Designing a small binder for a bacterial cupin domain-containing protein

The target is a bacterial cupin domain-containing protein, or possibly one domain of it.

Target sequence: MDNINDSNVPNILKKDGVKNSVFDKANQEITHIPDLIKEYPNNSSWSHTLIDTDSNSATLICQLPGEGNRMHYHPNWNEWWYIIDGEWEWDIEGEKKVVKKGDLVFMKKKRKHKITAIGNKPAIRIAVSRYDVEHVYNSSNY

Starting minibinder sequence: GLSPAERRRAEIDAQIQALVARILPLNDERDAIADRAYARGLTQLPPEDDAERDRIQARIQPLLDQVVELLRQ

Co-folded model of the target and the binder:
Amino acid sequence: MDNINDSNVPNILKKDGVKNSVFDKANQEITHIPDLIKEYPNNSSWSHTLIDTDSNSATLICQLPGEGNRMHYHPNWNEWWYIIDGEWEWDIEGEKKVVKKGDLVFMKKKRKHKITAIGNKPAIRIAVSRYDVEHVYNSSNY
Amino acid sequence: GLSPAERRRAEIDAQIQALVARILPLNDERDAIADRAYARGLTQLPPEDDAERDRIQARIQPLLDQVVELLRQ
């Protein structure tokens, strides 16, 4: 077993870096994202799968300052994010950048990245890819 | 001039930012333990490294709890 990734951890019940995840309310014909955000607590992290199809995946994610995902890469699919509110420190293979409200962030598959919410309020993003992306957390070969 | 409410909000924001500034290097320290082991080709952390990662997380968690409390205000 050379890598630890989502495919090696069956029954993943929530996304990395959040306290709670909702997967089973996806694929609504119309979602008003500001109203959806209001349904969640403003002092806890969460994710909500917006789109889960055979050709599109989109997840709304909220993380509190200091929370983040572990360093990982996506083996199969490119991902992009739109930053709805707040900020993250974005570490791509050792290069650190800040992304903030209004930024569109492109994450090419197989590039290692780690993100941490920063600033002074909950950070909110939409993350989009072809399918829900697999996270690979350990690889001496990548 | 800032109103009293605006001054209080600014104080809370500064406290959150100070907590995050303390959390970020601890996150890096915690993650570096795993990164070094995996760069050597290990598929599991040695028990000593796993324990050290847990000790660092124990230092992080109270800071995160304080962020949560400040966000409630």

Every structure here is computed, and each verdict on binding is drawn from those models rather than measured.

What happens with L64I, in the binder's second helix, where leucine rests against target G66? The mutant is predicted to bind worse and is set aside. The model cannot place it reliably, so the contacts offer no explanation, though branching closer to the backbone may suit this spot poorly.

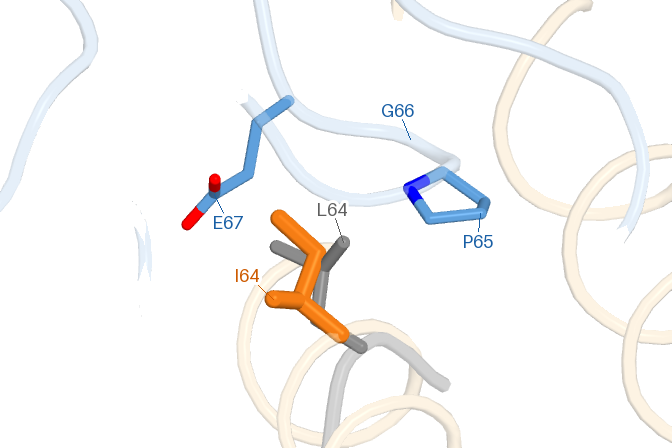
L64I near target P65, G66 and E67, with the old side chain gray, the new one orange and target residues blue. Throughout, dashed lines are the polar contacts of just the one model drawn; the discussion ignores those that don't recur across predictions.

What about D65R, next door, where aspartate has no lasting contact with the target? Predicted binding is sharply reduced, and the starting design stays. The docking becomes uncertain. The charge reversal may act indirectly, but no contact shows how.

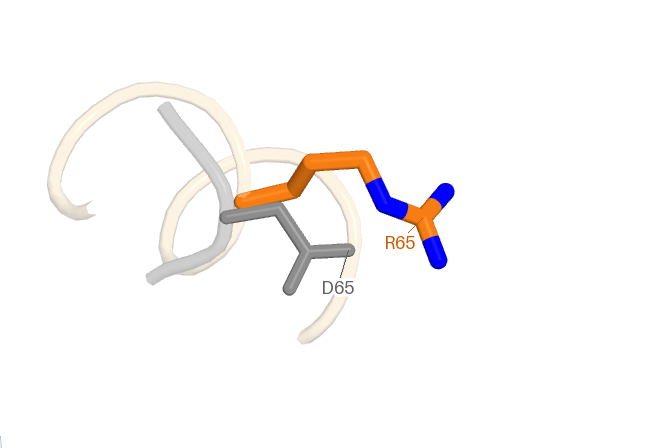
D65R, laid onto the earlier pose, with no target residue near enough to draw.

How do V20A, L24V and N27Y fare together in the first helix? The valine lies against target P65 and I118, the leucine meets T116, and the asparagine grazes G66 and T116. The calculation disfavors this mutant, so it is dropped. No dependable arrangement emerges. Shrinking two hydrophobic groups could cost packing, or tyrosine could crowd the surface.

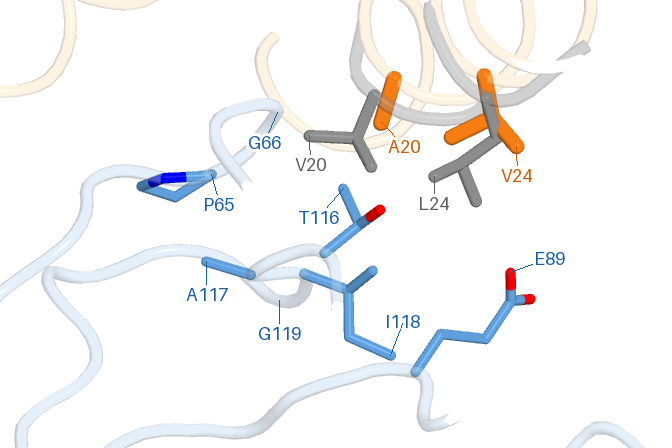
V20A and L24V, laid onto the earlier pose, beside target P65, G66, T116 and I118.

Can the binder take I16A and D35L in the first helix, plus T43K in the connecting loop? Only the isoleucine has steady partners, target P65 and N120. This is expected to be a weaker binder and is not kept. Its position on the target is unresolved, and lost isoleucine packing is just one possible cause.

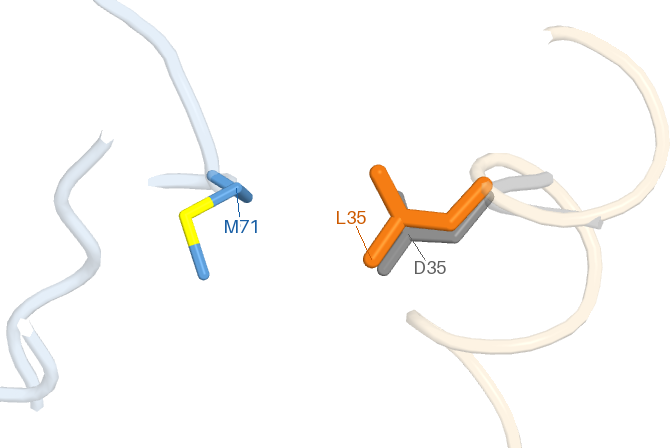
D35L, laid onto the earlier pose, near target M71.

What follows from D31A, A39I and Q61K? The aspartate forms a salt bridge with target K114, the alanine has no regular partner, and the glutamine brushes target K19. The mutant is predicted to bind much worse, leaving the start as the working design. It finds no reliable placement. Removing the salt bridge is a plausible cause, though it is not tested alone.

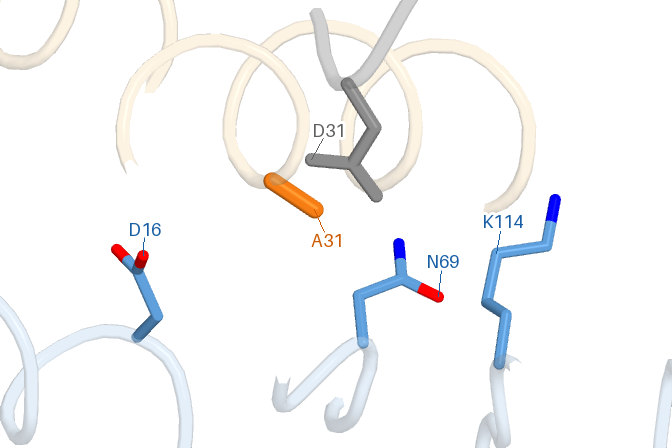
D31A with target D16, N69 and K114.

Where do A34D, Y38L and L64K lead? The alanine, in the first helix, has no steady contact, the nearby tyrosine leans on target I4 and N138, and the leucine meets target G66. Predicted binding is improved, and this becomes the working design. Binder D34 pairs with target R70, despite lying near the like-charged target D16, and binder D31 also reaches R70. L38 nestles against target I4, I12 and L13, while K64 bridges to target E67. Matched charges and hydrophobic packing probably help, but no single swap can claim the gain.

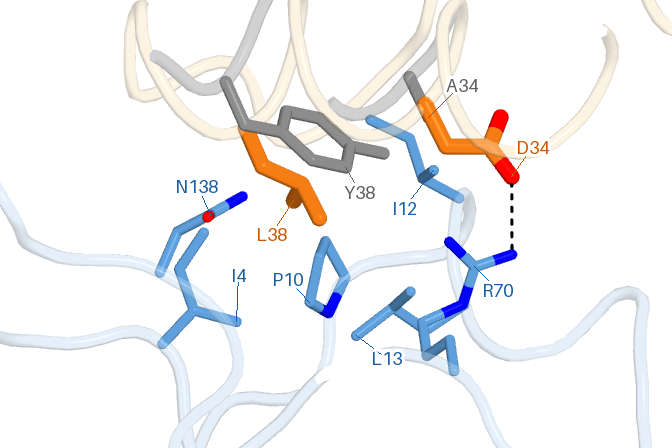
Y38L and A34D near target I4, I12, L13 and R70, with the old binder laid onto the new pose.

Does Q17S matter, given that this first-helix glutamine only skims target G119 and N120? Predicted binding is essentially unchanged, so glutamine stays. Serine skims the same residues, suggesting a peripheral position, and contacts gained and lost elsewhere have little net effect.

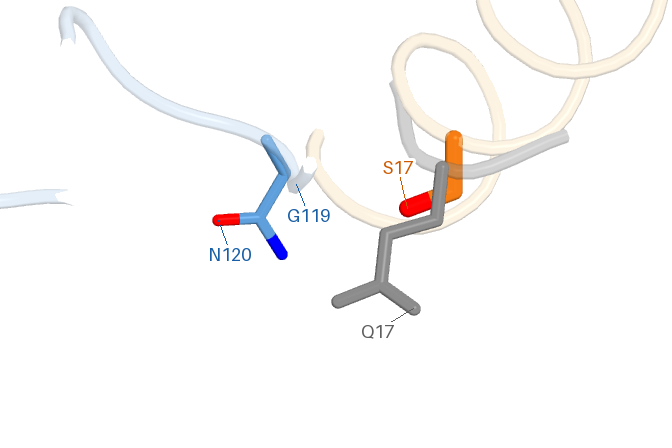
Q17S beside target G119 and N120.

What if D34Y joins the loop swaps G41A and Q44L? The aspartate pairs with target R70, the glycine has no steady partner, and the glutamine grazes target N11 and I12. The calculation strongly disfavors the mutant, and it is discarded. Its docking is unclear. Tyrosine cannot supply the negative charge, and replacing glycine may also strain the loop.

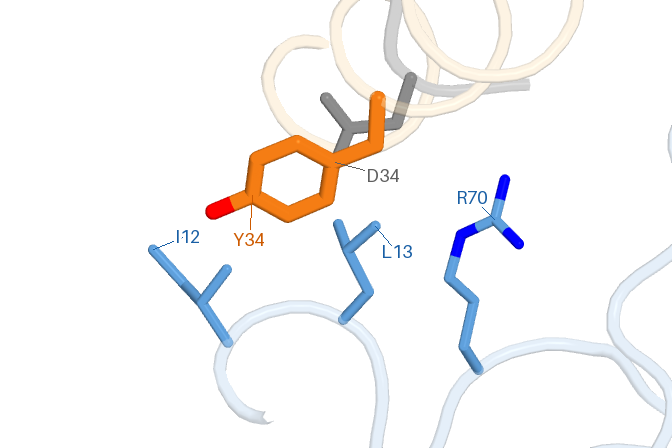
D34Y with target I12, L13 and R70.

How does the conservative set D13N, L45V and R53K do? The aspartate hydrogen-bonds to target N120, and the loop leucine touches target I12. The second-helix arginine bridges to target D16 but sits near the positive R70. The result is expected to be a weaker binder, so the working design stands. N13 loses the hydrogen bond, V45 still meets I12, and K53 trades the salt bridge for a bond to the I12 backbone. The lost polar contacts may contribute, but the blame cannot be divided.

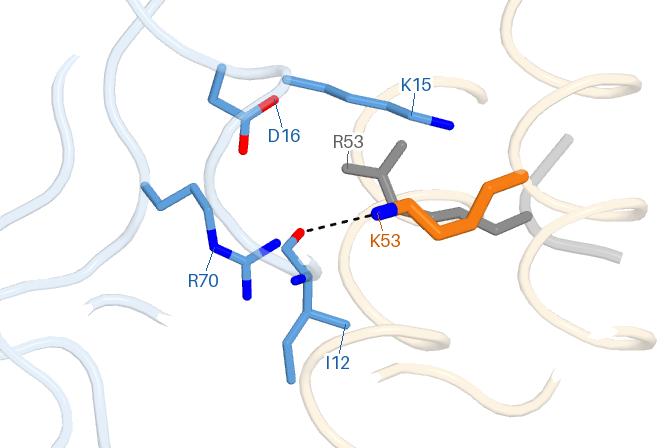
R53K near target I12, K15, D16 and R70.

And D28R, R53H and V68A? The first-helix aspartate pairs with target K114, the arginine lies between target D16 and R70, and the second-helix valine rests on target N43. This mutant is predicted to bind better, and all three swaps carry forward. R28 has no steady partner, H53 lies against target K14, and A68 lightly touches target N43 and L64. Histidine may ease repulsion near R70, yet with two salt bridges gone, the contacts do not readily explain the gain.

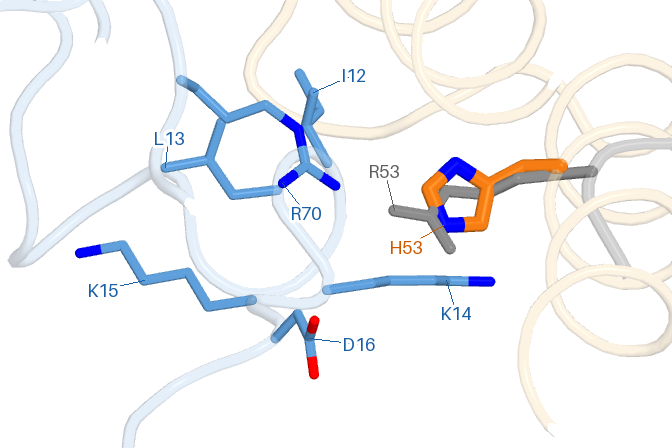
R53H among target I12, K14, D16 and R70.

What does T43G do, when this loop threonine only brushes target N8, V9, N11 and I12? Predicted binding is reduced, and threonine is retained. Glycine makes no lasting contact, and binder L38 loses touch with target Y137. A floppier loop might hold the end of the neighboring helix less well.

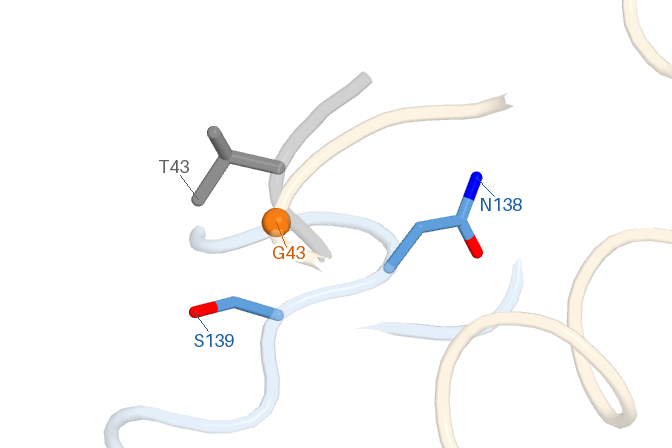
T43G near target N138 and S139, with the old binder laid onto the new pose.

What comes of L42N and Q44P in the loop, with D50T in the second helix? The leucine grazes target I4 and I12, the glutamine rests on target N11, and the aspartate pairs with target K14. The calculation finds little difference, and the swaps are not adopted. N42 and T50 lack steady partners, while P44 brushes target P10. A new salt bridge from binder D35 to target R70 may offset the losses.

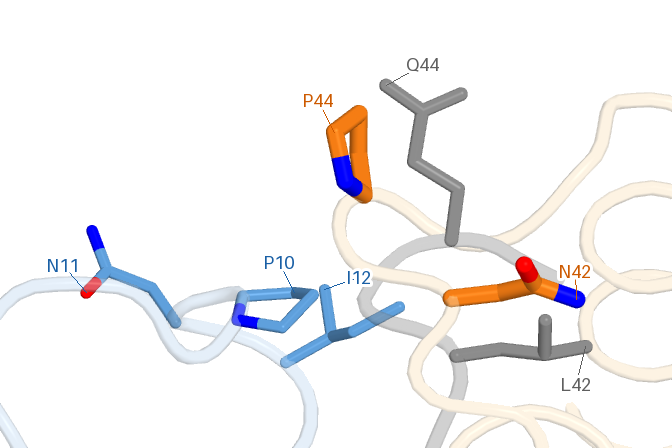
Q44P and L42N beside target P10, N11 and I12.

What about N27A, when this asparagine now hydrogen-bonds to the backbone of target G66? The mutant is expected to be a stronger binder and becomes the working design. A27 sits against G66, and binder R30 now bonds to that backbone. Binder R28 gains a salt bridge to target E89, although some packing earlier in the helix is lost. A small side chain probably lets the helix settle against the glycine, consistent with the poorer prediction for the mutant carrying tyrosine here.

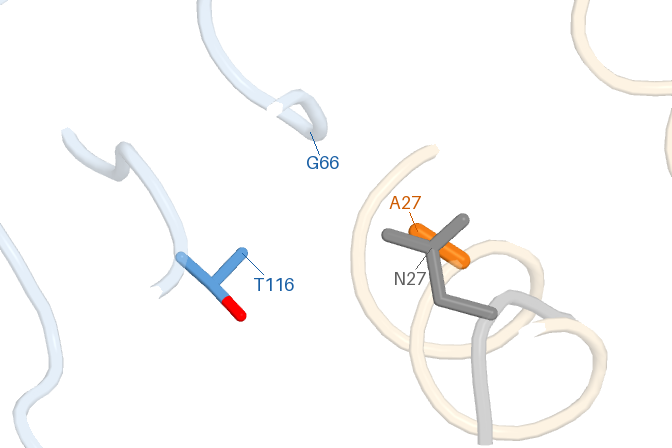
N27A with target G66 and T116.

How do I23V, R30K and D35E play out along the first helix? The isoleucine skims target P65 and G66. The arginine bridges to target D16 and bonds to the G66 backbone, while the aspartate contacts target R70 and bonds to the M71 backbone. The mutant is predicted to bind worse and is left behind. V23 still grazes G66, and E35 keeps its contacts and adds a bridge to target K114. K30 retains the D16 bridge but loses the backbone bond, so arginine's extra hydrogen-bond donors may matter.

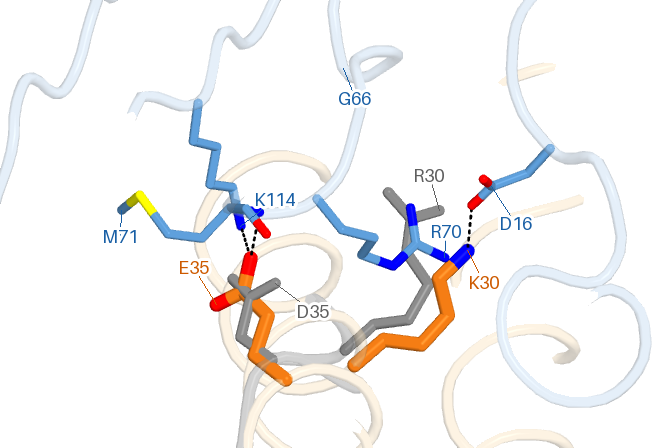
D35E and R30K with target D16, G66, R70, M71 and K114.

What happens when L38F, T43G and A68R are combined? The leucine fits among target V9, I12, R70 and Y137, the threonine touches target N8, and the alanine bonds through its backbone to target N43. Predicted binding is greatly reduced, so none is kept. The binder shifts, with F38 moving toward target M71, K112 and Y137 through S139. G43 grazes target N138, R68 adds contacts with target N43 and L64, and binder A27 leaves target G66. The ring may be too bulky for leucine's niche, though T43G is already disfavored alone.

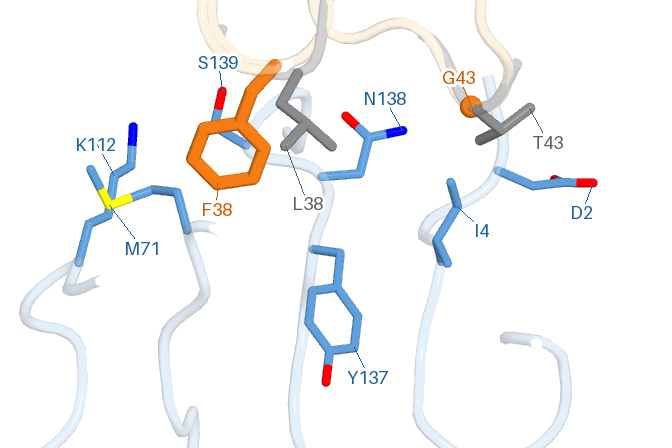
L38F and T43G near target M71, K112, Y137, N138 and S139, with the old binder laid onto the new pose.

Does Q57N make a difference, where the second-helix glutamine just reaches target D16? Predicted binding stays about level, and glutamine remains. Asparagine brushes target K15 instead, suggesting that neither side chain contributes much.

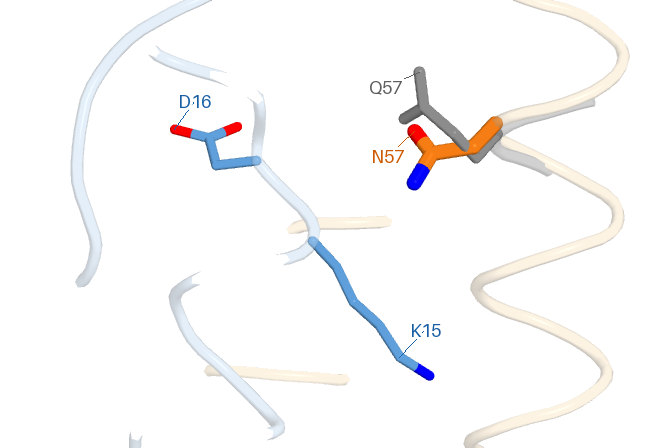
Q57N beside target K15 and D16.

The best design overall carries N27A, D28R, A34D, Y38L, R53H, L64K and V68A. It has a confidently modelled interface and is predicted to bind far better than the start.

Final sequence: GLSPAERRRAEIDAQIQALVARILPLARERDAIDDRALARGLTQLPPEDDAEHDRIQARIQPLKDQVAELLRQ

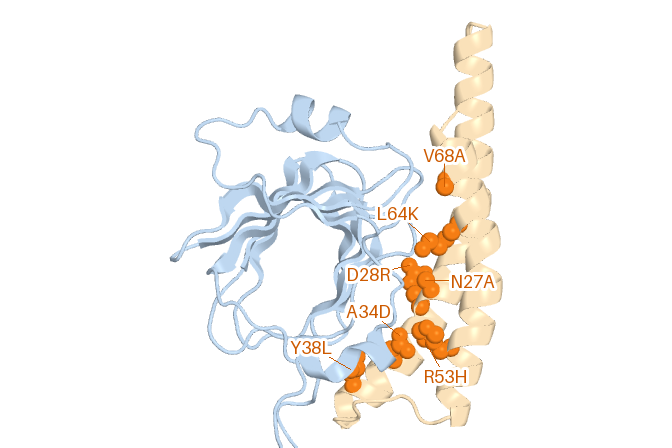
The final complex, with the target pale blue, the binder pale orange and side chains that differ from the start as orange spheres.

The predictions favor a first helix that combines close packing with matched charges. Binder I16, V20 and L24 lay hydrophobic side chains on target N120, P65 and I118, and a small residue at 27 fits against target G66, the only gain traced to a single swap. Aspartates at binder positions 31, 34 and 35 gather around target R70, with D31 also reaching K114. Binder R28 pairs with target E89, and R30 with target D16 and the G66 backbone. Leucine at 38 fills the niche by target V9, I12 and Y137. In the second helix, K64 meets target E67, while D50, H53 and D54 surround target K14.

The calculation disfavors glycine at binder position 43, isoleucine at 64 and arginine at 65, each tested alone. On the weaker evidence of combined swaps, it also argues against aromatic rings at 27, 34 and 38, lysine at 30, losing the acid at 31, and trimming the hydrophobic side chains at 16, 20 and 24.